Target, the flavoprotein NrdI: MLIVYDSMTGNVKRFISKLSLPAVQIQNQMTIDEPYVLITYTTGFGQIPEKVSSFLQKNSKYLIGVAASGNRNWGERFAKSADLISASYNVPVISKFELSGTKSDVEYFKQEVSRIASY

Starting design, a 90-residue minibinder: SRKEKAILAKILPDAFGDPSLVRELMGGEEFEEEEFEELLDDEEYERLYKRFNKISKGYQKKLIKAYDNGESKEVLLSIMLEAVEEFLSQ

The site on NrdI is made mostly of loops. The binder's first helix lies against target Met8, Thr9 and Asn11, while its fourth runs past target Leu99, Asn71 and Asn73 to Phe45, Trp74 and Arg77. All structures here are models, so every effect on binding is a prediction and none is a measurement. Each mutant changes the binder and is compared with the reference, the best design so far, which at first is the starting design.

What does Lys10Ser/Asp68Trp do to the starting design?

Result: Predicted affinity is essentially unchanged, and the reference stays. In helix 1, Ser10 gives up the lysine's hydrogen bond to the backbone of target Thr9, but also removes a positive charge near target Arg14. In helix 4, Trp68 rests against target Arg77 where aspartate formed a salt bridge. Gains and losses may cancel.

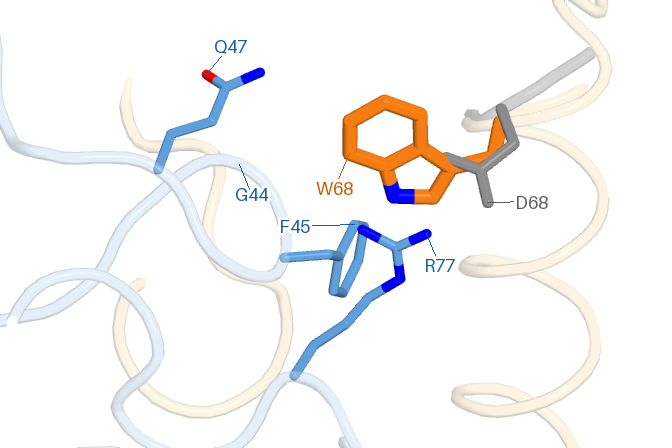
Asp68Trp near target Phe45, Gln47 and Arg77, with the old side chain gray, the new one orange and target residues blue. In every panel, a dashed line is a polar contact in that particular model; the text goes by what most predictions agree on, which may be fewer bonds.

How does Asp14Leu/Gly17Glu fare?

Result: Predicted affinity decreases. The mutant has no reliably modeled position on the target. In the reference, Asp14 hydrogen-bonds to target Thr9 and Asn11, which a leucine side chain cannot do. Gly17, in a loop, bonds backbone to backbone with target Gly44, an approach that may leave little room for a side chain. Either mutation could be responsible.

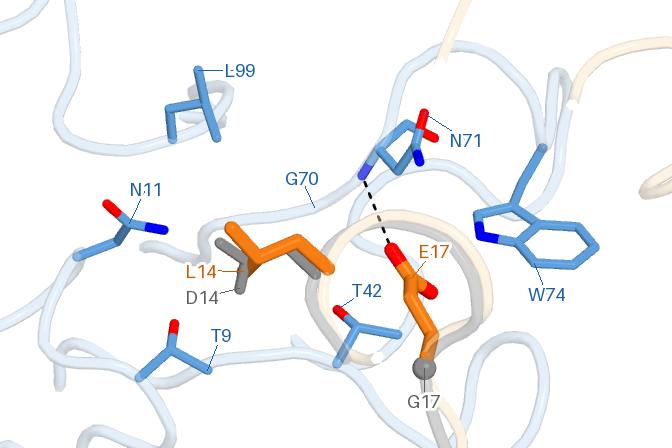
Gly17Glu and Asp14Leu with target Thr9, Asn11, Thr42, Asn71 and Trp74.

What happens with Pro19Trp/Lys57Leu?

Result: The mutant is set aside because predicted affinity decreases. Pro19 in helix 2 had rested on target Met8, and Lys57 in helix 4 on target Asn73. The new complex is too uncertain to read, though tryptophan may be too bulky for its spot, or leucine a poor neighbor for a polar amide.

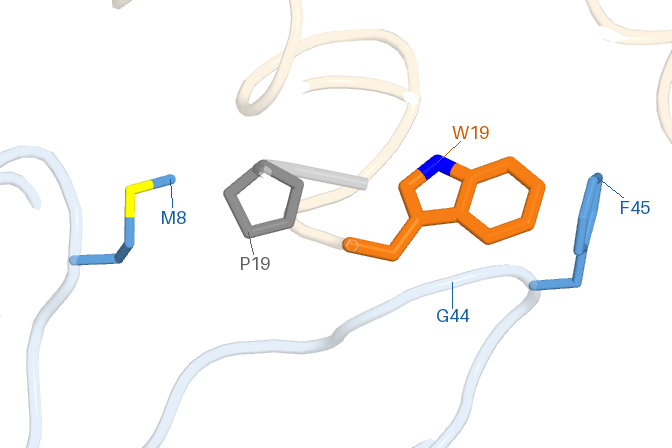
Pro19Trp beside target Met8, Gly44 and Phe45.

Does Glu33Gln/Asp42Glu make a difference?

Result: Predicted affinity holds steady, so the reference is retained. Position 33 in helix 3 has no lasting target contact with either residue. In the following loop, Glu42 preserves the salt bridge to target Arg14 and also lies against it with its longer side chain. Either acid appears to suit this arginine.

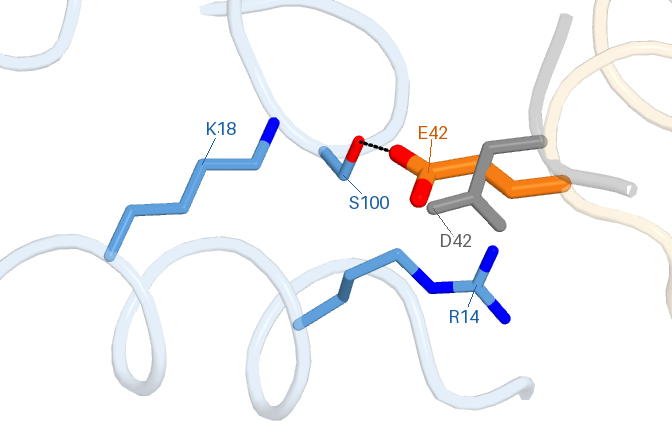
Asp42Glu with target Arg14, Lys18 and Ser100.

What is the effect of Lys10Leu/Gly17Asn?

Result: Predicted affinity decreases. Both positions lose their hydrogen bonds: Leu10 only grazes target Thr9, and Asn17 only brushes target Thr42, Thr43 and Gly44. The salt bridge from binder Asp42 to target Arg14 disappears too. Since an earlier mutant tolerated losing Lys10, suspicion falls on replacing Gly17, although neither mutation is tested alone.

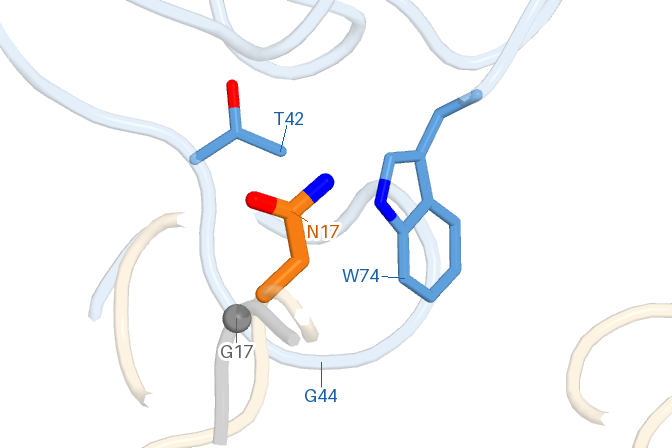
Gly17Asn near target Thr42, Gly44 and Trp74.

How does the binder respond to Leu63Lys/Ile64Thr?

Result: Predicted affinity decreases sharply, and no dependable bound arrangement emerges. In the reference, both helix 4 residues cover target Phe45, and Ile64 also touches target Trp74 and Arg77. A charged lysine and a smaller, polar threonine are probably poor partners for this aromatic patch.

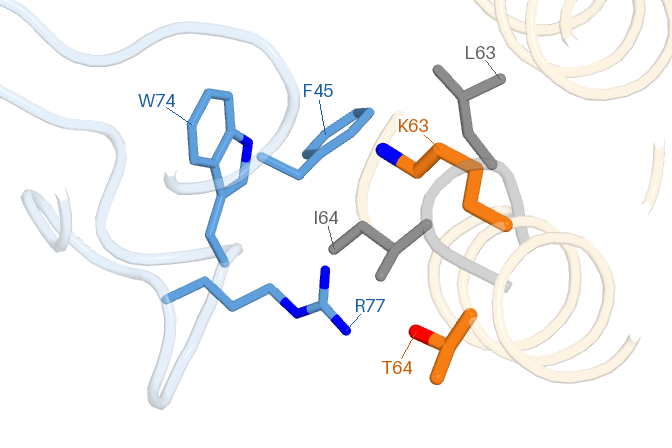
Ile64Thr and Leu63Lys laid onto the earlier design's pose, with target Phe45, Trp74 and Arg77.

What comes of Leu8Met/Leu48Lys?

Result: Predicted affinity increases greatly, and this mutant becomes the reference. Neither position 8 in helix 1 nor position 48 in helix 4 touches the target consistently, before or after. Nearby, binder Lys10 gains hydrogen bonds to target Thr9 and Asn11. The mutations may alter how the helices settle, but their own contacts do not explain the gain.

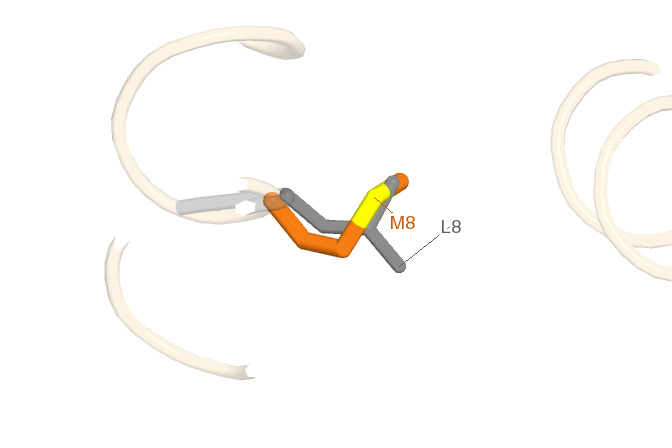
Leu8Met, with no target residue close enough to be drawn.

With Met8 and Lys48 carried forward, what does Pro13Ile/Gln60Arg do?

Result: Here predicted affinity decreases. In helix 1, Ile13 keeps the proline's contact with target Thr9 but loses target Met8. In helix 4, Arg60 lies against target Asn73 and Trp74 without the hydrogen bonds that Gln60 made to target Asn71 and Asn73. Glutamine's amide can both donate and accept such bonds, which may suit the asparagines better.

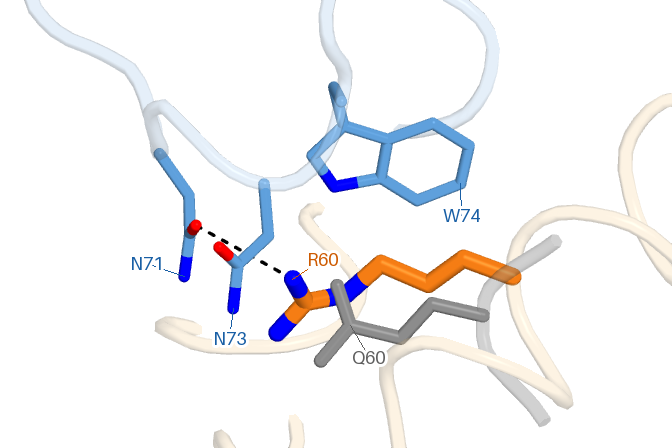
Gln60Arg with target Asn71, Asn73 and Trp74.

Where does Ala15Val/Phe36Gln lead?

Result: There is a large decrease in predicted affinity. The model cannot place this mutant with confidence. In the reference, the backbone of Ala15 in helix 1 hydrogen-bonds to target Asn71 and Trp74, and Phe36 in helix 3 leans on target Thr9. Valine adds bulk and glutamine removes a nonpolar ring, and this pair alone cannot show which matters.

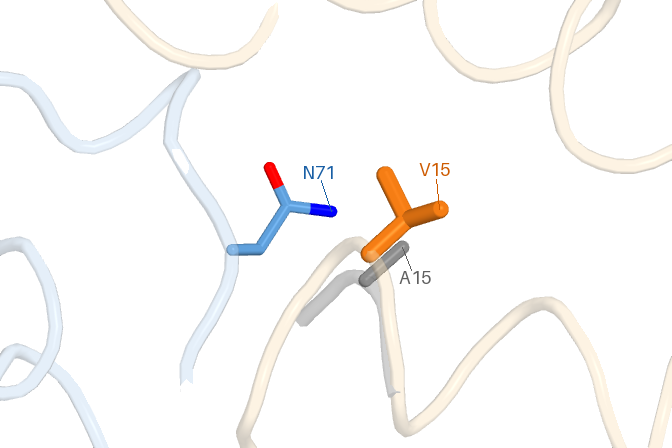
Ala15Val beside target Asn71.

And what about Pro13Leu/Ala15Val?

Result: Predicted affinity increases substantially, making this the new reference. Leu13 touches both target Met8 and Thr9, as proline did, and offers a larger nonpolar side chain. Val15 keeps the backbone bond to target Trp74 but loses the one to Asn71. Binder Glu33 and Glu37 now reach target Met8 and Lys13, respectively.

The two mutations share the credit. Because valine is accommodated here, Phe36Gln looks the likelier cause of the previous decrease.

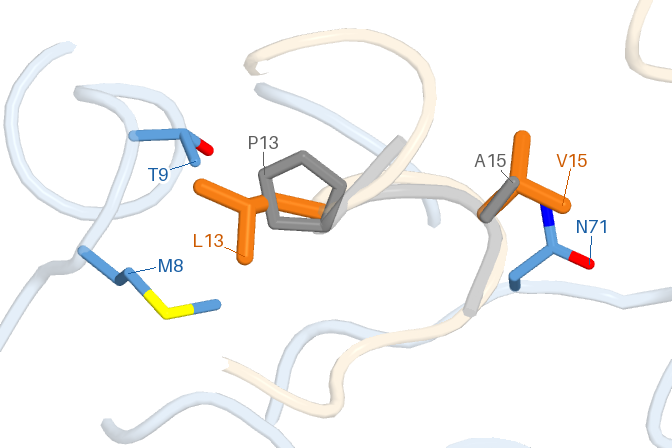
Pro13Leu and Ala15Val with target Met8, Thr9 and Asn71.

Now that the reference also carries Leu13 and Val15, how does Leu13Phe/Lys57Pro compare?

Result: Predicted affinity decreases. Phe13 still meets target Met8 and Thr9, and Pro57 still meets target Asn73, so the contacts offer no clear explanation. Proline lacks a backbone NH and may strain the middle of helix 4, or the phenylalanine ring may fit less well than leucine.

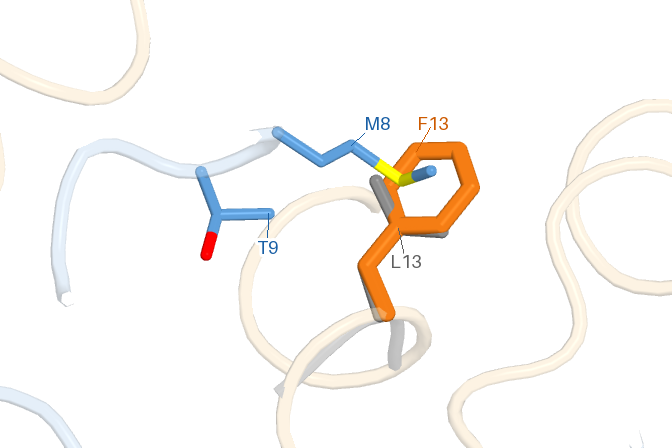
Leu13Phe against target Met8 and Thr9.

What follows from Glu33Pro/Phe36Leu?

Result: Little changes in predicted affinity, and the reference stands. Pro33 loses the glutamate's hydrogen bond to target Ser7 and hardly reaches target Met8, suggesting that these contacts are dispensable. Leu36 takes over the contact with target Thr9, so a nonpolar side chain seems sufficient there without being aromatic.

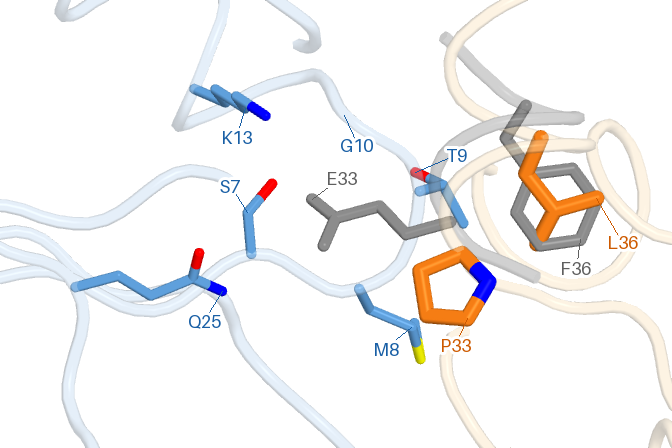
Glu33Pro and Phe36Leu with target Ser7, Met8, Thr9 and Lys13.

How does Asp14His/Lys57Tyr perform?

Result: Predicted affinity decreases steeply. Yet His14 keeps the hydrogen bonds to target Thr9 and Asn11 and adds contacts, while Tyr57 stays on target Asn73. Elsewhere, binder Gln60 loses its bond to target Asn71, and binder Lys10 its bond to the Thr9 backbone. Aspartate's small size or negative charge may matter beyond hydrogen bonding, though tyrosine could also contribute.

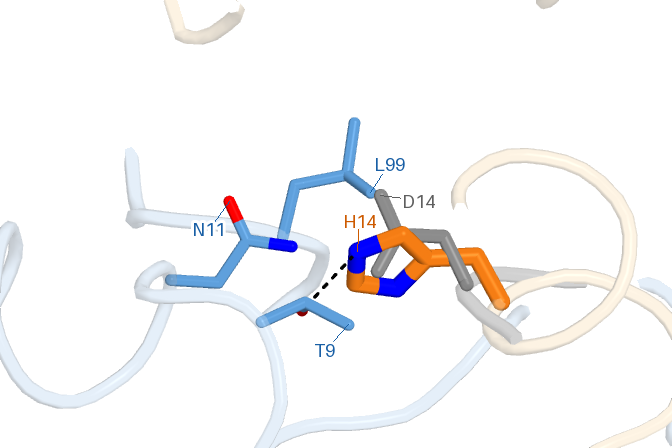
Asp14His among target Thr9, Asn11 and Leu99.

What does Val15Ser/Gln60Arg bring?

Result: A large decrease in predicted affinity follows. Ser15 retains the backbone bond to target Trp74 but gives up valine's nonpolar bulk. Arg60 again fails to hydrogen-bond to target Asn71 and Asn73, and binder Leu63 loses touch with target Trp74. Two decreases with Arg60 point toward the value of glutamine, without clearing serine.

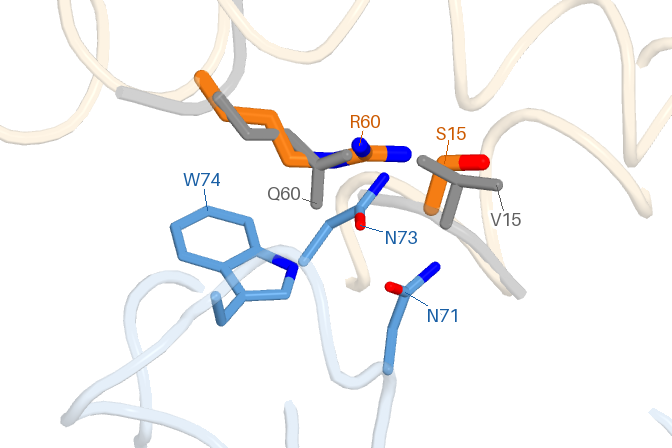
Gln60Arg and Val15Ser with target Asn71, Asn73 and Trp74.

Does Phe36Tyr/Tyr67Ile shift the prediction?

Result: Predicted affinity stays about level, and the mutations are not kept. Tyr36 rests on target Thr9 as phenylalanine did. In helix 4, Ile67 still covers target Phe45 but cannot make the tyrosine's hydrogen bond to target Gln47. Nonpolar contact appears to be the main job of both positions.

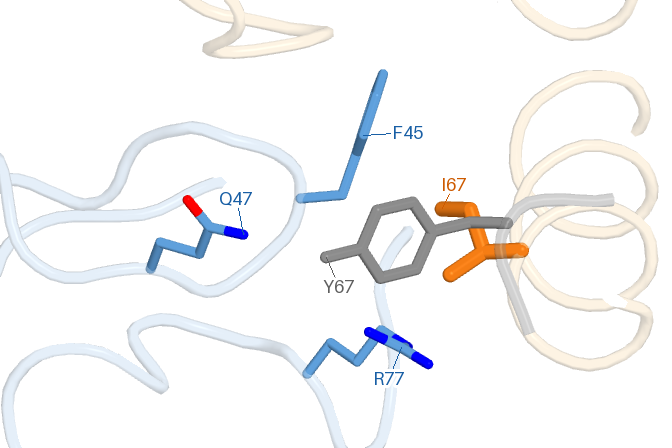
Tyr67Ile near target Phe45, Gln47 and Arg77.

What happens on introducing Leu40Arg/Gln60Glu?

Result: Predicted affinity decreases by a wide margin. Leu40 in helix 3 had nestled against target Gly10, Asn11 and Arg14. Arg40 keeps only the last, gaining a backbone hydrogen bond but bringing two positive charges together. Glu60 loses the bonds to target Asn71 and Asn73, despite its glutamine-like shape. Both changes plausibly hurt.

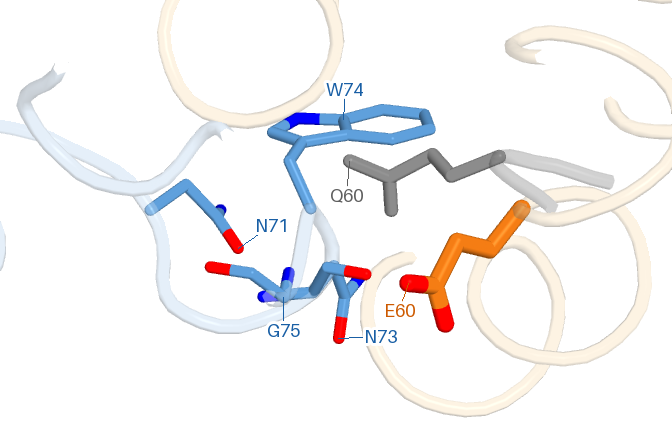
Gln60Glu with target Asn71, Asn73, Trp74 and Gly75.

How does Val15Ile/Phe16Ser turn out?

Result: Predicted affinity decreases strongly. The contacts explain little: Ile15 keeps the backbone bond to target Trp74, and Phe16 in helix 1 had only skimmed target Gly44 and Trp74. Binder Gln60 does lose its bond to target Asn71. Isoleucine may crowd the site, or the phenylalanine ring may support the binder's own fold.

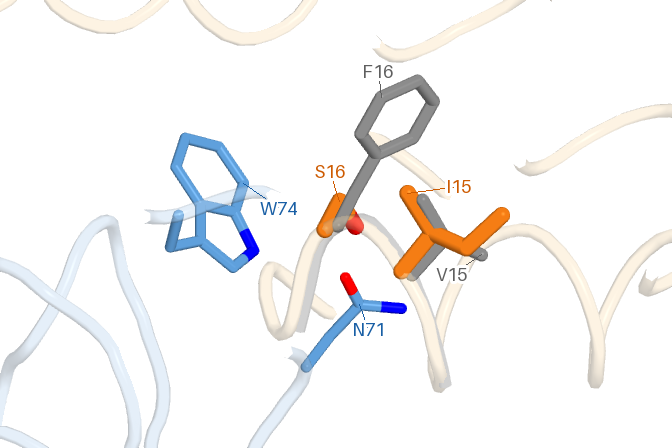
Val15Ile and Phe16Ser beside target Asn71 and Trp74.

What is the outcome of Asp14Arg/Tyr49Phe?

Result: The decrease in predicted affinity is large. Arg14 in the binder reverses the charge and loses the hydrogen bonds to target Thr9 and Asn11. In helix 4, Tyr49 had bonded to target Asn71 and rested on target Leu99, whereas Phe49, lacking the hydroxyl, makes no lasting contact. Binder Asn53 also loses its bond to target Asn71, suggesting a wider disturbance of this polar network.

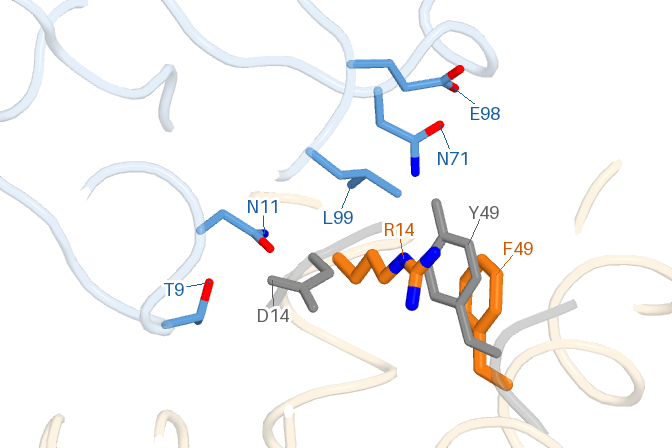
Asp14Arg and Tyr49Phe with target Thr9, Asn11, Asn71, Glu98 and Leu99.

The best design overall carries Leu8Met/Pro13Leu/Ala15Val/Leu48Lys. Its interface is modeled with confidence, and its predicted affinity is far above that of the start.

Final design: SRKEKAIMAKILLDVFGDPSLVRELMGGEEFEEEEFEELLDDEEYERKYKRFNKISKGYQKKLIKAYDNGESKEVLLSIMLEAVEEFLSQ

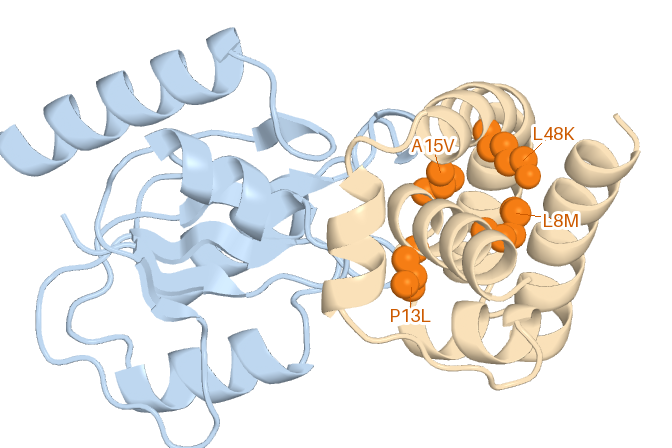
The final complex, with the target pale blue, the binder pale orange and the side chains that differ from the start as orange spheres.

What does NrdI want from a binder? Since mutations come in pairs, preferences at single positions are inferences. Along the target's Met8 to Asn11 stretch, the predictions favor leucine at binder position 13, a small acid at 14, and leucine or an aromatic residue at 36. Valine at 15 accompanies Leu13, with its backbone bonded to target Trp74. Around target Asn71 and Asn73, they favor neutral hydrogen-bonding side chains: binder Tyr49, Asn53 and especially Gln60.

Target Phe45 and Trp74 appear to want nonpolar cover from binder Leu63 and Ile64, helped by tyrosine or isoleucine at 67. Target Lys13, Arg14 and Arg77 are met by binder Glu37, Asp41 and Asp68, though positions 33 and 68 tolerate uncharged replacements. Binder Met8 and Lys48 are favored together despite making no steady target contact.

The predictions argue against charge at binder position 60, larger residues at 14, polar residues at 63 and 64, and a positive charge at 40 beside target Arg14. They also counsel caution in replacing binder Phe16, Gly17, Pro19 or Lys57, since every mutant that does so has lower predicted affinity.